User: The target is the transcriptional regulator MraZ from a Saprospiraceae bacterium.

Target sequence: MQLLYGEYECSVDDKGRLKLPSALLRNVGGNPPYKFFVNRGFEKCLMLYPEKVWEKIVDKVNGLNSFVTEERNFIRYFFRGLRDVATDSAERILLPKPLLEFAGIQKEVVLFGYMDRVEIWDKAAYYEWADEVPAHFAAMSDRLLGNKTISGNSAEM

Starting minibinder: QAFFFSPEDMAEHVRKTAREIGDPELEQRFERLVEAILSNPGLSEFEKQLELRELIRMAMYFYRKAQ

Predicted starting complex, target first:
Amino acid sequence: MQLLYGEYECSVDDKGRLKLPSALLRNVGGNPPYKFFVNRGFEKCLMLYPEKVWEKIVDKVNGLNSFVTEERNFIRYFFRGLRDVATDSAERILLPKPLLEFAGIQKEVVLFGYMDRVEIWDKAAYYEWADEVPAHFAAMSDRLLGNKTISGNSAEM
Amino acid sequence: QAFFFSPEDMAEHVRKTAREIGDPELEQRFERLVEAILSNPGLSEFEKQLELRELIRMAMYFYRKAQ
Repeated sequence: MQLLYGEYECSVDDKGRLKLPSALLRNVGGNPPYKFFVNRGFEKCLMLYPEKVWEKIVDKVNGLNSFVTEERNFIRYFFRGLRDVATDSAERILLPKPLLEFAGIQKEVVLFGYMDRVEIWDKAAYYEWADEVPAHFAAMSDRLLGNKTISGNSAEM
Repeated sequence: QAFFFSPEDMAEHVRKTAREIGDPELEQRFERLVEAILSNPGLSEFEKQLELRELIRMAMYFYRKAQ
């Protein structure tokens, strides 16, 4: 399976439809209609899963013990708001209004390929983060590499 | 969350993206961060995944700027 690598600027129309980039659809593969599942992301964004990717996730989720409270709560969160969607003849998918509201999406979005799935972000929110990348990168470097002693085994820290 | 992506698979994604930036110093900085995350016993698998996701986003930023 080809990784869904890239950033794509797109827009959602007044009815909540999003035209998917043809380059993205080529990486997903198969033939139209292209089927996806869309859900809340773990940040203020949406997650779009190609159908085959979703099938693998369901298999893993079905292996969780639903009698354990933490796993049961995860399953409820993971499936809450989930919608199956398929492209129309213009390669558009319909994003449900509650998901658009959750993600704060008005019109302009960025599609960010994340391994084998896609995050859908409000464009302004995405680039607000992006404008701070040099600072975030420096802060991460300080936190993960700064002042730590490499004196053999990291387990001794 | 561990059942979605292994930290090793995400690290490989960071490395591929950083390689495409075309800046050897920056690629090496990304590699040092990946190694620090993967080898850190104080990070859970989920915490490693969060750090590596952030690295993927930052690598993509630098890649785009280099185009």

Reply: All structures and binding changes here are computed predictions, not laboratory measurements.

User: The first trial puts tyrosine in place of the binder's Glu51, which forms a salt bridge with target Arg143. What happens?

Reply: Predicted affinity is lower, so the starting design remains the incumbent, the best so far. Tyrosine lies against target Met140 and Leu144 and hydrogen-bonds to Arg143, but that apparently cannot replace the charge pairing.

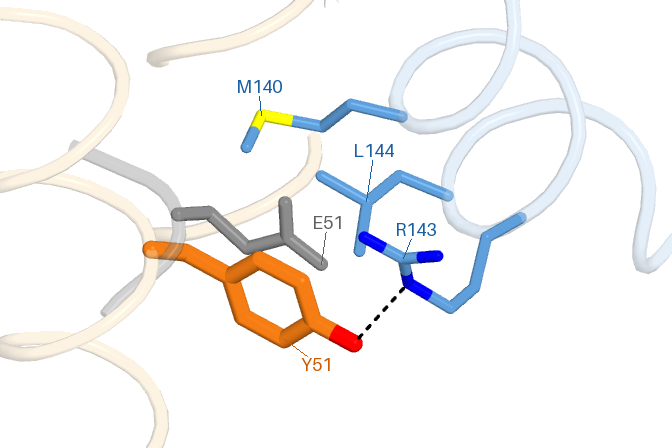
Tyrosine (orange, new) in place of Glu51 (gray, old), with target Met140, Arg143 and Leu144 in blue. Dashes in these pictures mark polar contacts in a single prediction; the text counts only contacts that most of the models share.

User: What about glutamine in place of Phe3 and methionine in place of Arg53? Phe3 has no steady contact, while Arg53 pairs with target Glu43 and Glu119 and touches Tyr114.

Reply: Predicted affinity is about the same, and neither is kept. Gln3 makes no lasting contact, and Met53 touches target Tyr114 and Met115 without the salt bridges. The pose shifts and binder Arg57 and Tyr61 gain contacts, which may compensate.

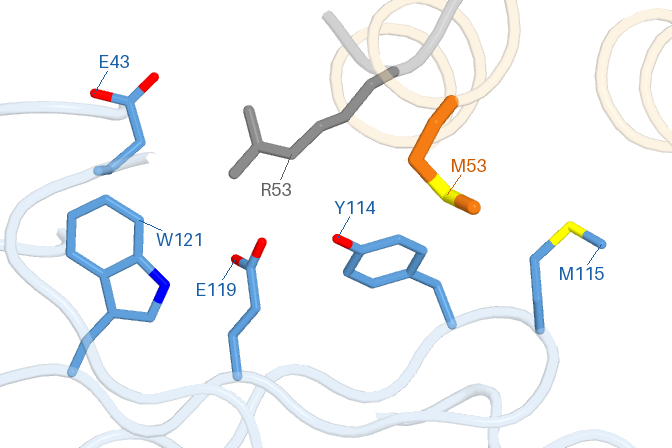
Methionine in place of Arg53, with target Glu43, Tyr114, Met115 and Glu119.

User: And glutamine in place of Asn40, a loop residue with no stable hold on the target?

Reply: The incumbent stays, with predicted affinity essentially unchanged. Gln40 only grazes target Leu144, probably too lightly to matter.

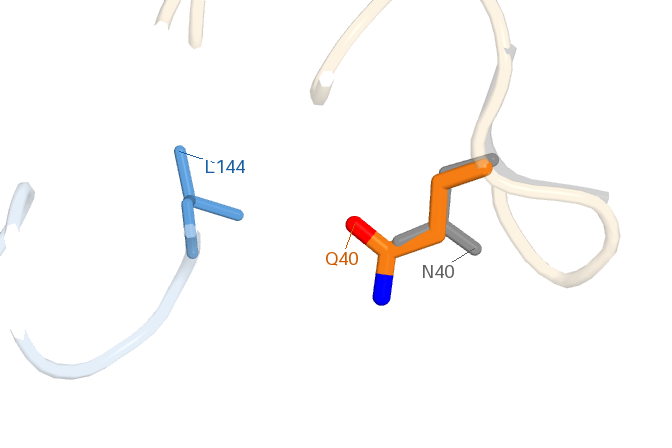
Glutamine in place of Asn40 near target Leu144, with the old binder overlaid on the new pose.

User: Next come threonine in place of Phe5, which touches target Met115 and Asp116, and proline in place of Tyr61, which touches target Ala130 and Val133.

Reply: Predicted affinity hardly moves, and the pair is dropped. Thr5 retains Met115, and Pro61 retains both partners. Proline usually strains a helix, but lying near the end of the binder's third helix may limit the cost.

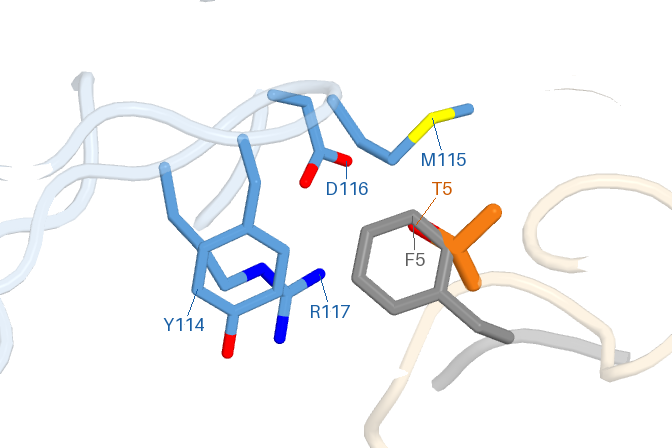
Threonine in place of Phe5, with target Met115 and Asp116.

User: What does aspartate do in place of Asn40, that uninvolved loop residue?

Reply: It leaves predicted affinity about level and is not adopted. Asp40 finds no steady partner either, suggesting that these polar side chains contribute little here.

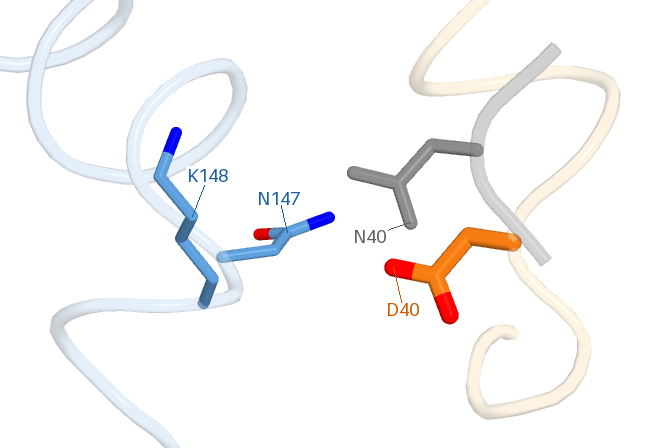
Aspartate in place of Asn40, with target Asn147 and Lys148.

User: Now lysine in place of Arg57, in the third helix. The arginine pairs with target Glu43 and rests against Phe112, Trp121 and Trp129.

Reply: Predicted affinity increases, making this the incumbent. Lys57 gives up Trp121, keeps the other partners and adds a salt bridge to target Glu119. Its compact charged tip may fit better between the glutamates. Binder Phe3 also gains contacts, including a backbone hydrogen bond to target Arg117.

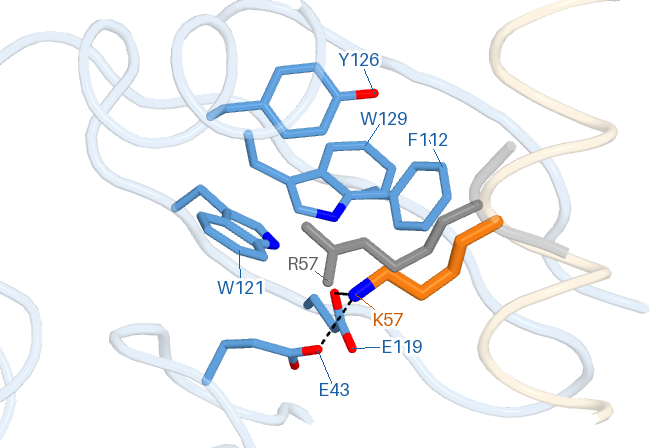
Lysine in place of Arg57, with target Glu43, Phe112, Glu119, Trp121 and Trp129.

User: How about leucine in place of Phe4, now touching target Phe42, and arginine in place of Lys65, which has no steady contact?

Reply: Together they are predicted to improve binding, and both carry forward. Leu4 settles against target Val53, Lys56 and Ile57, while binder Phe3 moves its backbone hydrogen bond to target Lys60. Arg65 stays unengaged. A better fit of the N-terminal loop is plausible, but neither substitution is tried alone.

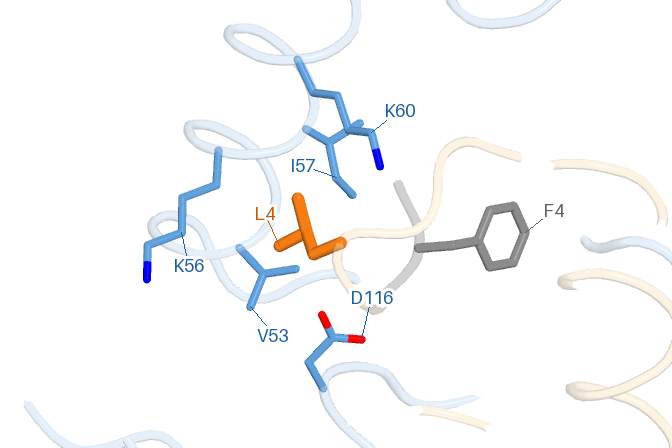
Leucine in place of Phe4, with target Val53, Lys56 and Ile57 and the old binder overlaid on the new pose.

User: Then phenylalanine in place of Arg53? In this incumbent, the arginine pairs with target Glu43 and Glu119, touches Phe42 and Tyr114, and hydrogen-bonds to Tyr114.

Reply: Predicted affinity is far lower, so arginine stays. The ring reaches target Met47, Tyr114 and Arg117 but forms no salt bridges, and binder Lys57 also loses its pairing with target Glu43. Nonpolar contact seems a poor substitute at this acidic site.

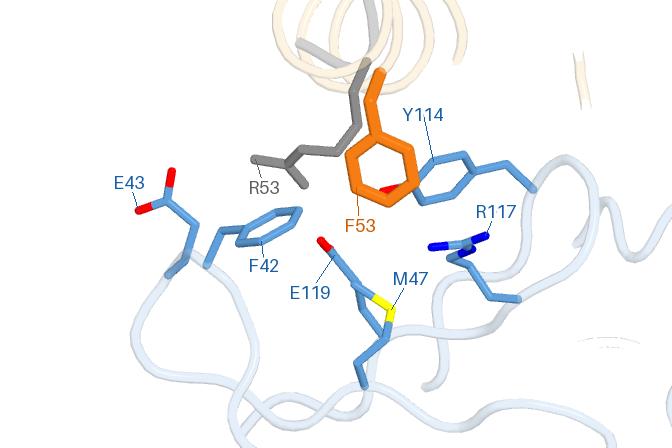
Phenylalanine in place of Arg53, with target Glu43, Met47, Tyr114, Arg117 and Glu119.

User: And lysine in place of Arg53, facing those same glutamates?

Reply: Predicted affinity decreases sharply, and the substitution is discarded. Lys53 touches target Tyr114 but pairs with neither glutamate. Charge alone appears insufficient: arginine's longer reach and broad hydrogen-bonding group probably matter.

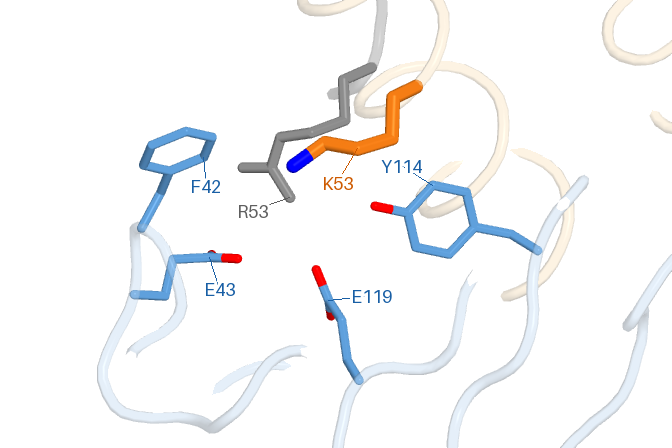
Lysine in place of Arg53, with target Phe42, Glu43, Tyr114 and Glu119.

User: What about methionine in place of Arg53, by itself, against the same partners?

Reply: It is predicted to impair binding greatly and is set aside. Met53 touches target Tyr114 and Met115, with no salt bridges. The earlier tolerance of methionine came with Gln3, Arg57 and a shifted pose, so dependence on Arg53 seems to vary with the surrounding design.

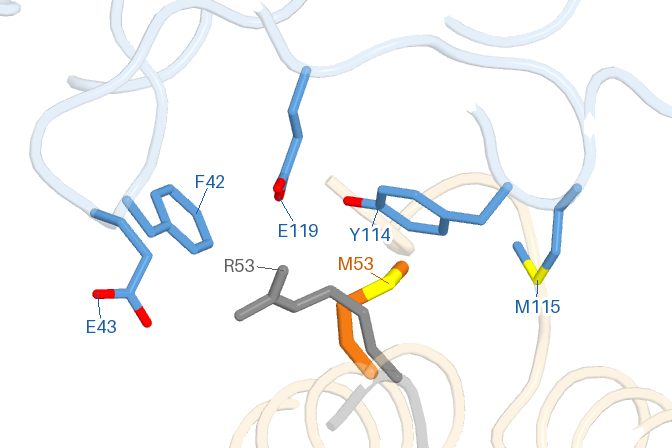
Methionine in place of Arg53, with target Glu43, Tyr114, Met115 and Glu119.

User: The next trial has lysine in place of Glu54, which sits near the like charge of target Glu43.

Reply: Predicted affinity is much the same, so Glu54 remains. Lys54 touches target Met140 but approaches Arg143, perhaps trading one repulsion for another.

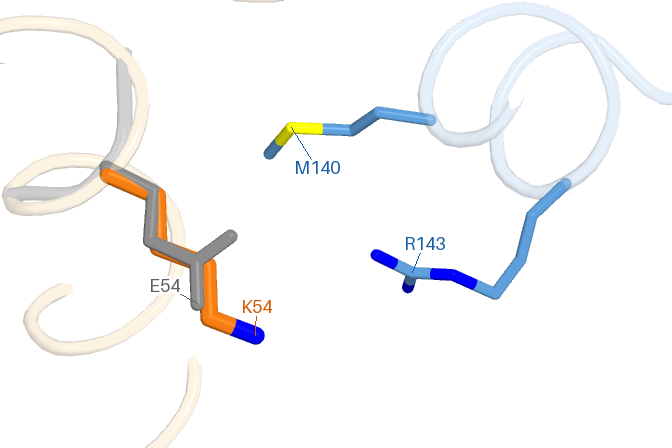
Lysine in place of Glu54, with target Met140 and Arg143.

User: And serine in place of Ala2, with leucine in place of Glu25? Ala2 brushes target Ile57, Val61 and Arg117; Glu25 has no regular partner.

Reply: The pair is rejected, with much lower predicted affinity. Ser2 touches target Lys60, and Leu25 makes no steady contact. Binder Phe3 loses its hydrogen bond to Lys60, and Leu4 leaves target Val53 and Lys56. A disturbed N-terminal loop may be responsible, though the substitutions cannot be judged separately.

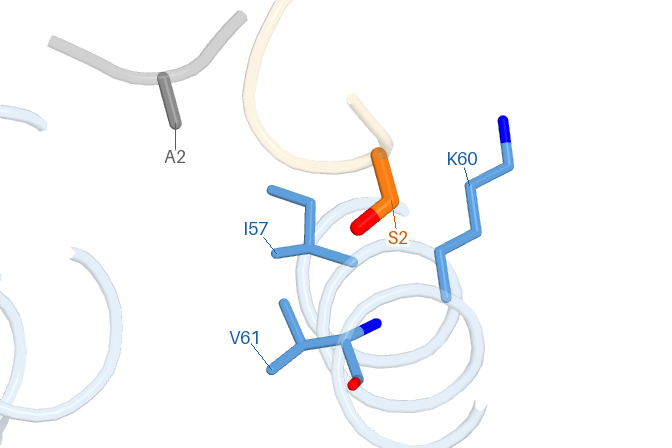
Serine in place of Ala2, with target Ile57, Lys60 and Val61 and the old binder overlaid on the new pose.

User: What of histidine in place of Arg53, the partner of target Glu43, Glu119, Phe42 and Tyr114?

Reply: Predicted affinity decreases steeply, and the incumbent stands. His53 merely skims target Tyr114. Shorter and usually neutral, it probably cannot bridge the glutamates.

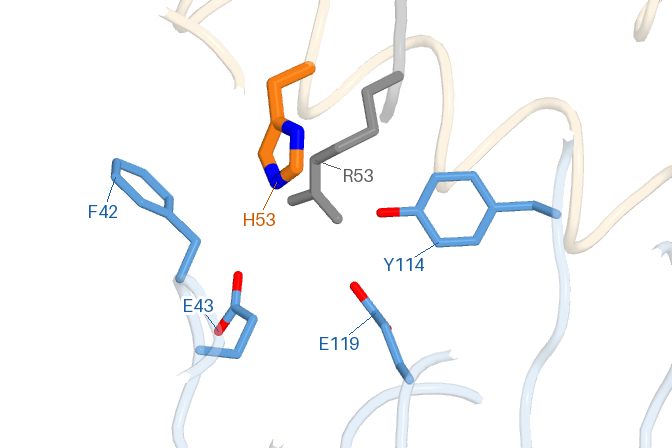
Histidine in place of Arg53, with target Phe42, Glu43, Tyr114 and Glu119.

User: Now asparagine in place of Met60, which lies against target Tyr5, Phe112 and Tyr114.

Reply: Predicted affinity is lower, so methionine is retained. Asn60 keeps Phe112 and hydrogen-bonds to the backbone of target Gly113, but loses both tyrosines. This aromatic patch likely prefers a longer, nonpolar side chain.

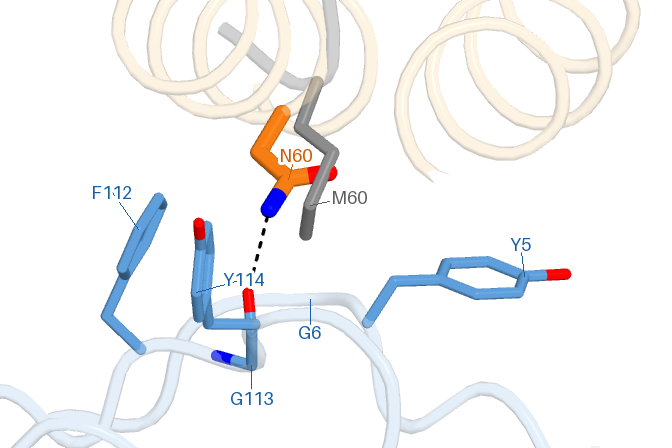
Asparagine in place of Met60, with target Tyr5, Phe112, Gly113 and Tyr114.

User: What about leucine in place of Thr17, in the first helix, and phenylalanine in place of Leu43, in a loop? Neither old residue steadily touches the target in the incumbent.

Reply: Predicted affinity is higher, and this becomes the incumbent. Phe43 rests on target Leu144, while Leu17 lightly contacts target Tyr5. Binder Phe3 and Phe5 also reach target Met115 and Leu3, respectively. Added hydrophobic contact may explain the gain, which belongs to the pair.

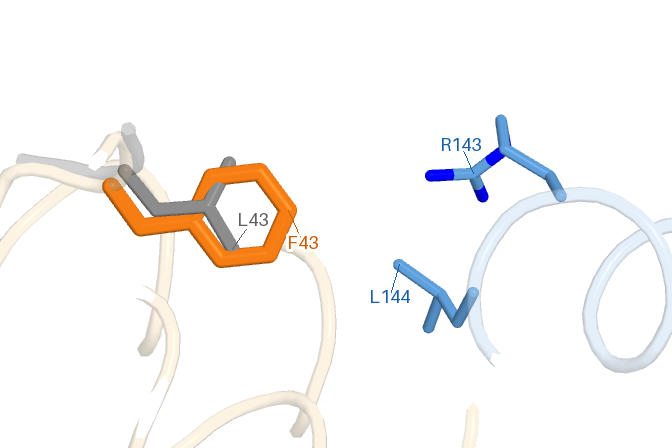
Phenylalanine in place of Leu43, with target Arg143 and Leu144.

User: Next are lysine in place of Gln1, which touches target Leu64 and Ile75, and valine in place of Lys57, which pairs with target Glu43 and Glu119 beside Phe112, Tyr114 and Trp129.

Reply: Predicted affinity is far lower, and neither is kept. Lys1 moves to target Phe42. Val57 retains Phe112 and Trp129 but cannot form salt bridges. That loss is a likely cause, although Lys1 may contribute.

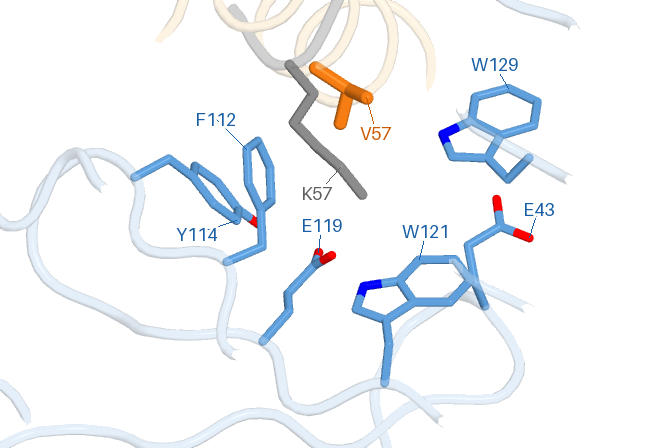
Valine in place of Lys57, with target Glu43, Phe112, Glu119 and Trp129.

User: And valine in place of Met58, with aspartate in place of Met60? Met58 touches target Val133, His136 and Phe137; Met60 now touches target Tyr5 and Phe112.

Reply: These are predicted to impair binding severely, so both methionines stay. Val58 loses His136, and Asp60 loses Tyr5. Shorter side chains and a charge against an aromatic surface could both be costly, but their shares are unresolved.

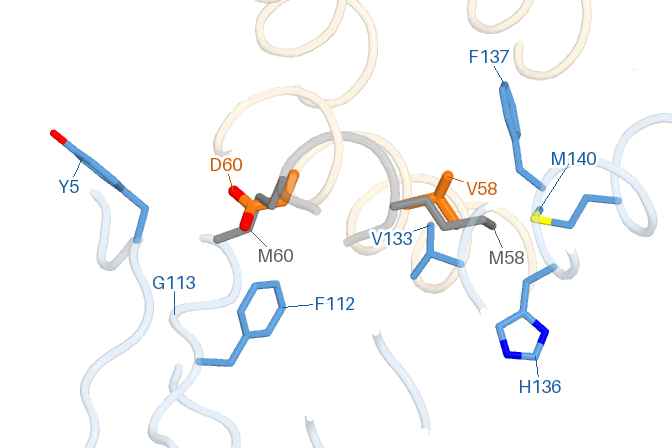
Valine in place of Met58 and aspartate in place of Met60, with target Tyr5, Phe112, Val133, His136 and Phe137.

User: How about leucine in place of Phe3 and histidine in place of Glu54? Phe3 touches target Phe42 and Met115 and hydrogen-bonds through its backbone to Lys60; Glu54 sits near target Glu43.

Reply: There is a large decrease in predicted affinity, leaving the incumbent unchanged. Leu3 abandons those partners for target Ile75, His54 just brushes target Met140, and binder Ala2, Leu4 and Phe5 lose contacts. The N-terminal loop may depend on Phe3 in this design, but histidine's effect is not isolated.

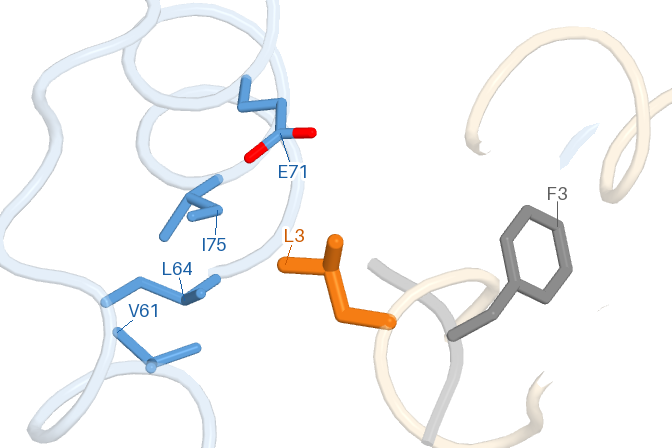
Leucine in place of Phe3, with target Val61, Leu64, Glu71 and Ile75 and the old binder overlaid on the new pose.

User: Which design is best overall?

Reply: The one carrying Leu4, Leu17, Phe43, Lys57 and Arg65. Its predicted affinity is far higher than the starting design's, and its interface is modelled with confidence.

Final sequence: QAFLFSPEDMAEHVRKLAREIGDPELEQRFERLVEAILSNPGFSEFEKQLELRELIKMAMYFYRRAQ

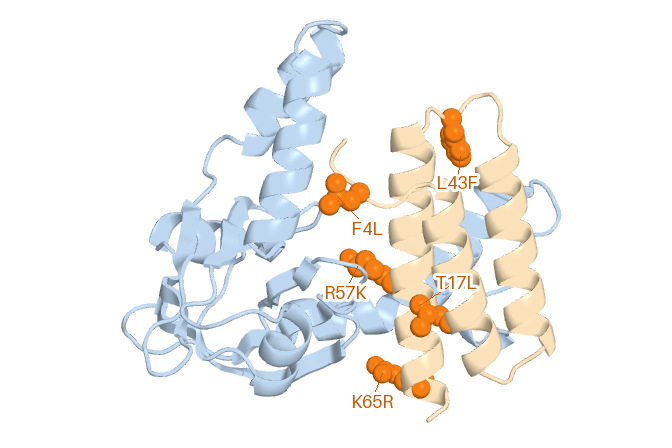
The final complex, with the target pale blue, the binder pale orange and side chains that differ from the start as orange spheres.

User: What does this target want from a binder?

Reply: The predictions favor positive charges from the third helix facing target Glu43 and Glu119, specifically arginine at binder position 53 and lysine at 57. They also favor glutamate at 51, opposite target Arg143.

Around these, they favor nonpolar surfaces. Binder Ile56 and Met60 cover the aromatic patch around target Tyr5 and Phe112. Binder Leu33, Met58, Tyr61 and Phe62 line the target stretch from Ala130 to Leu145, with Phe43 reaching Leu144. In the N-terminal loop, binder Phe3 meets target Phe42 and Met115, and Leu4 meets target Val53 and Ile57, though the support for Phe3, Leu4 and Phe43 comes from paired substitutions.

The polar substitutions at binder position 40 and charge reversal at 54 offer little. The predictions argue against replacing Arg53 once Lys57 and Leu4 are present, even with lysine, against short polar residues at 60, and against giving up salt bridges for nonpolar contact or dislodging the N-terminal loop.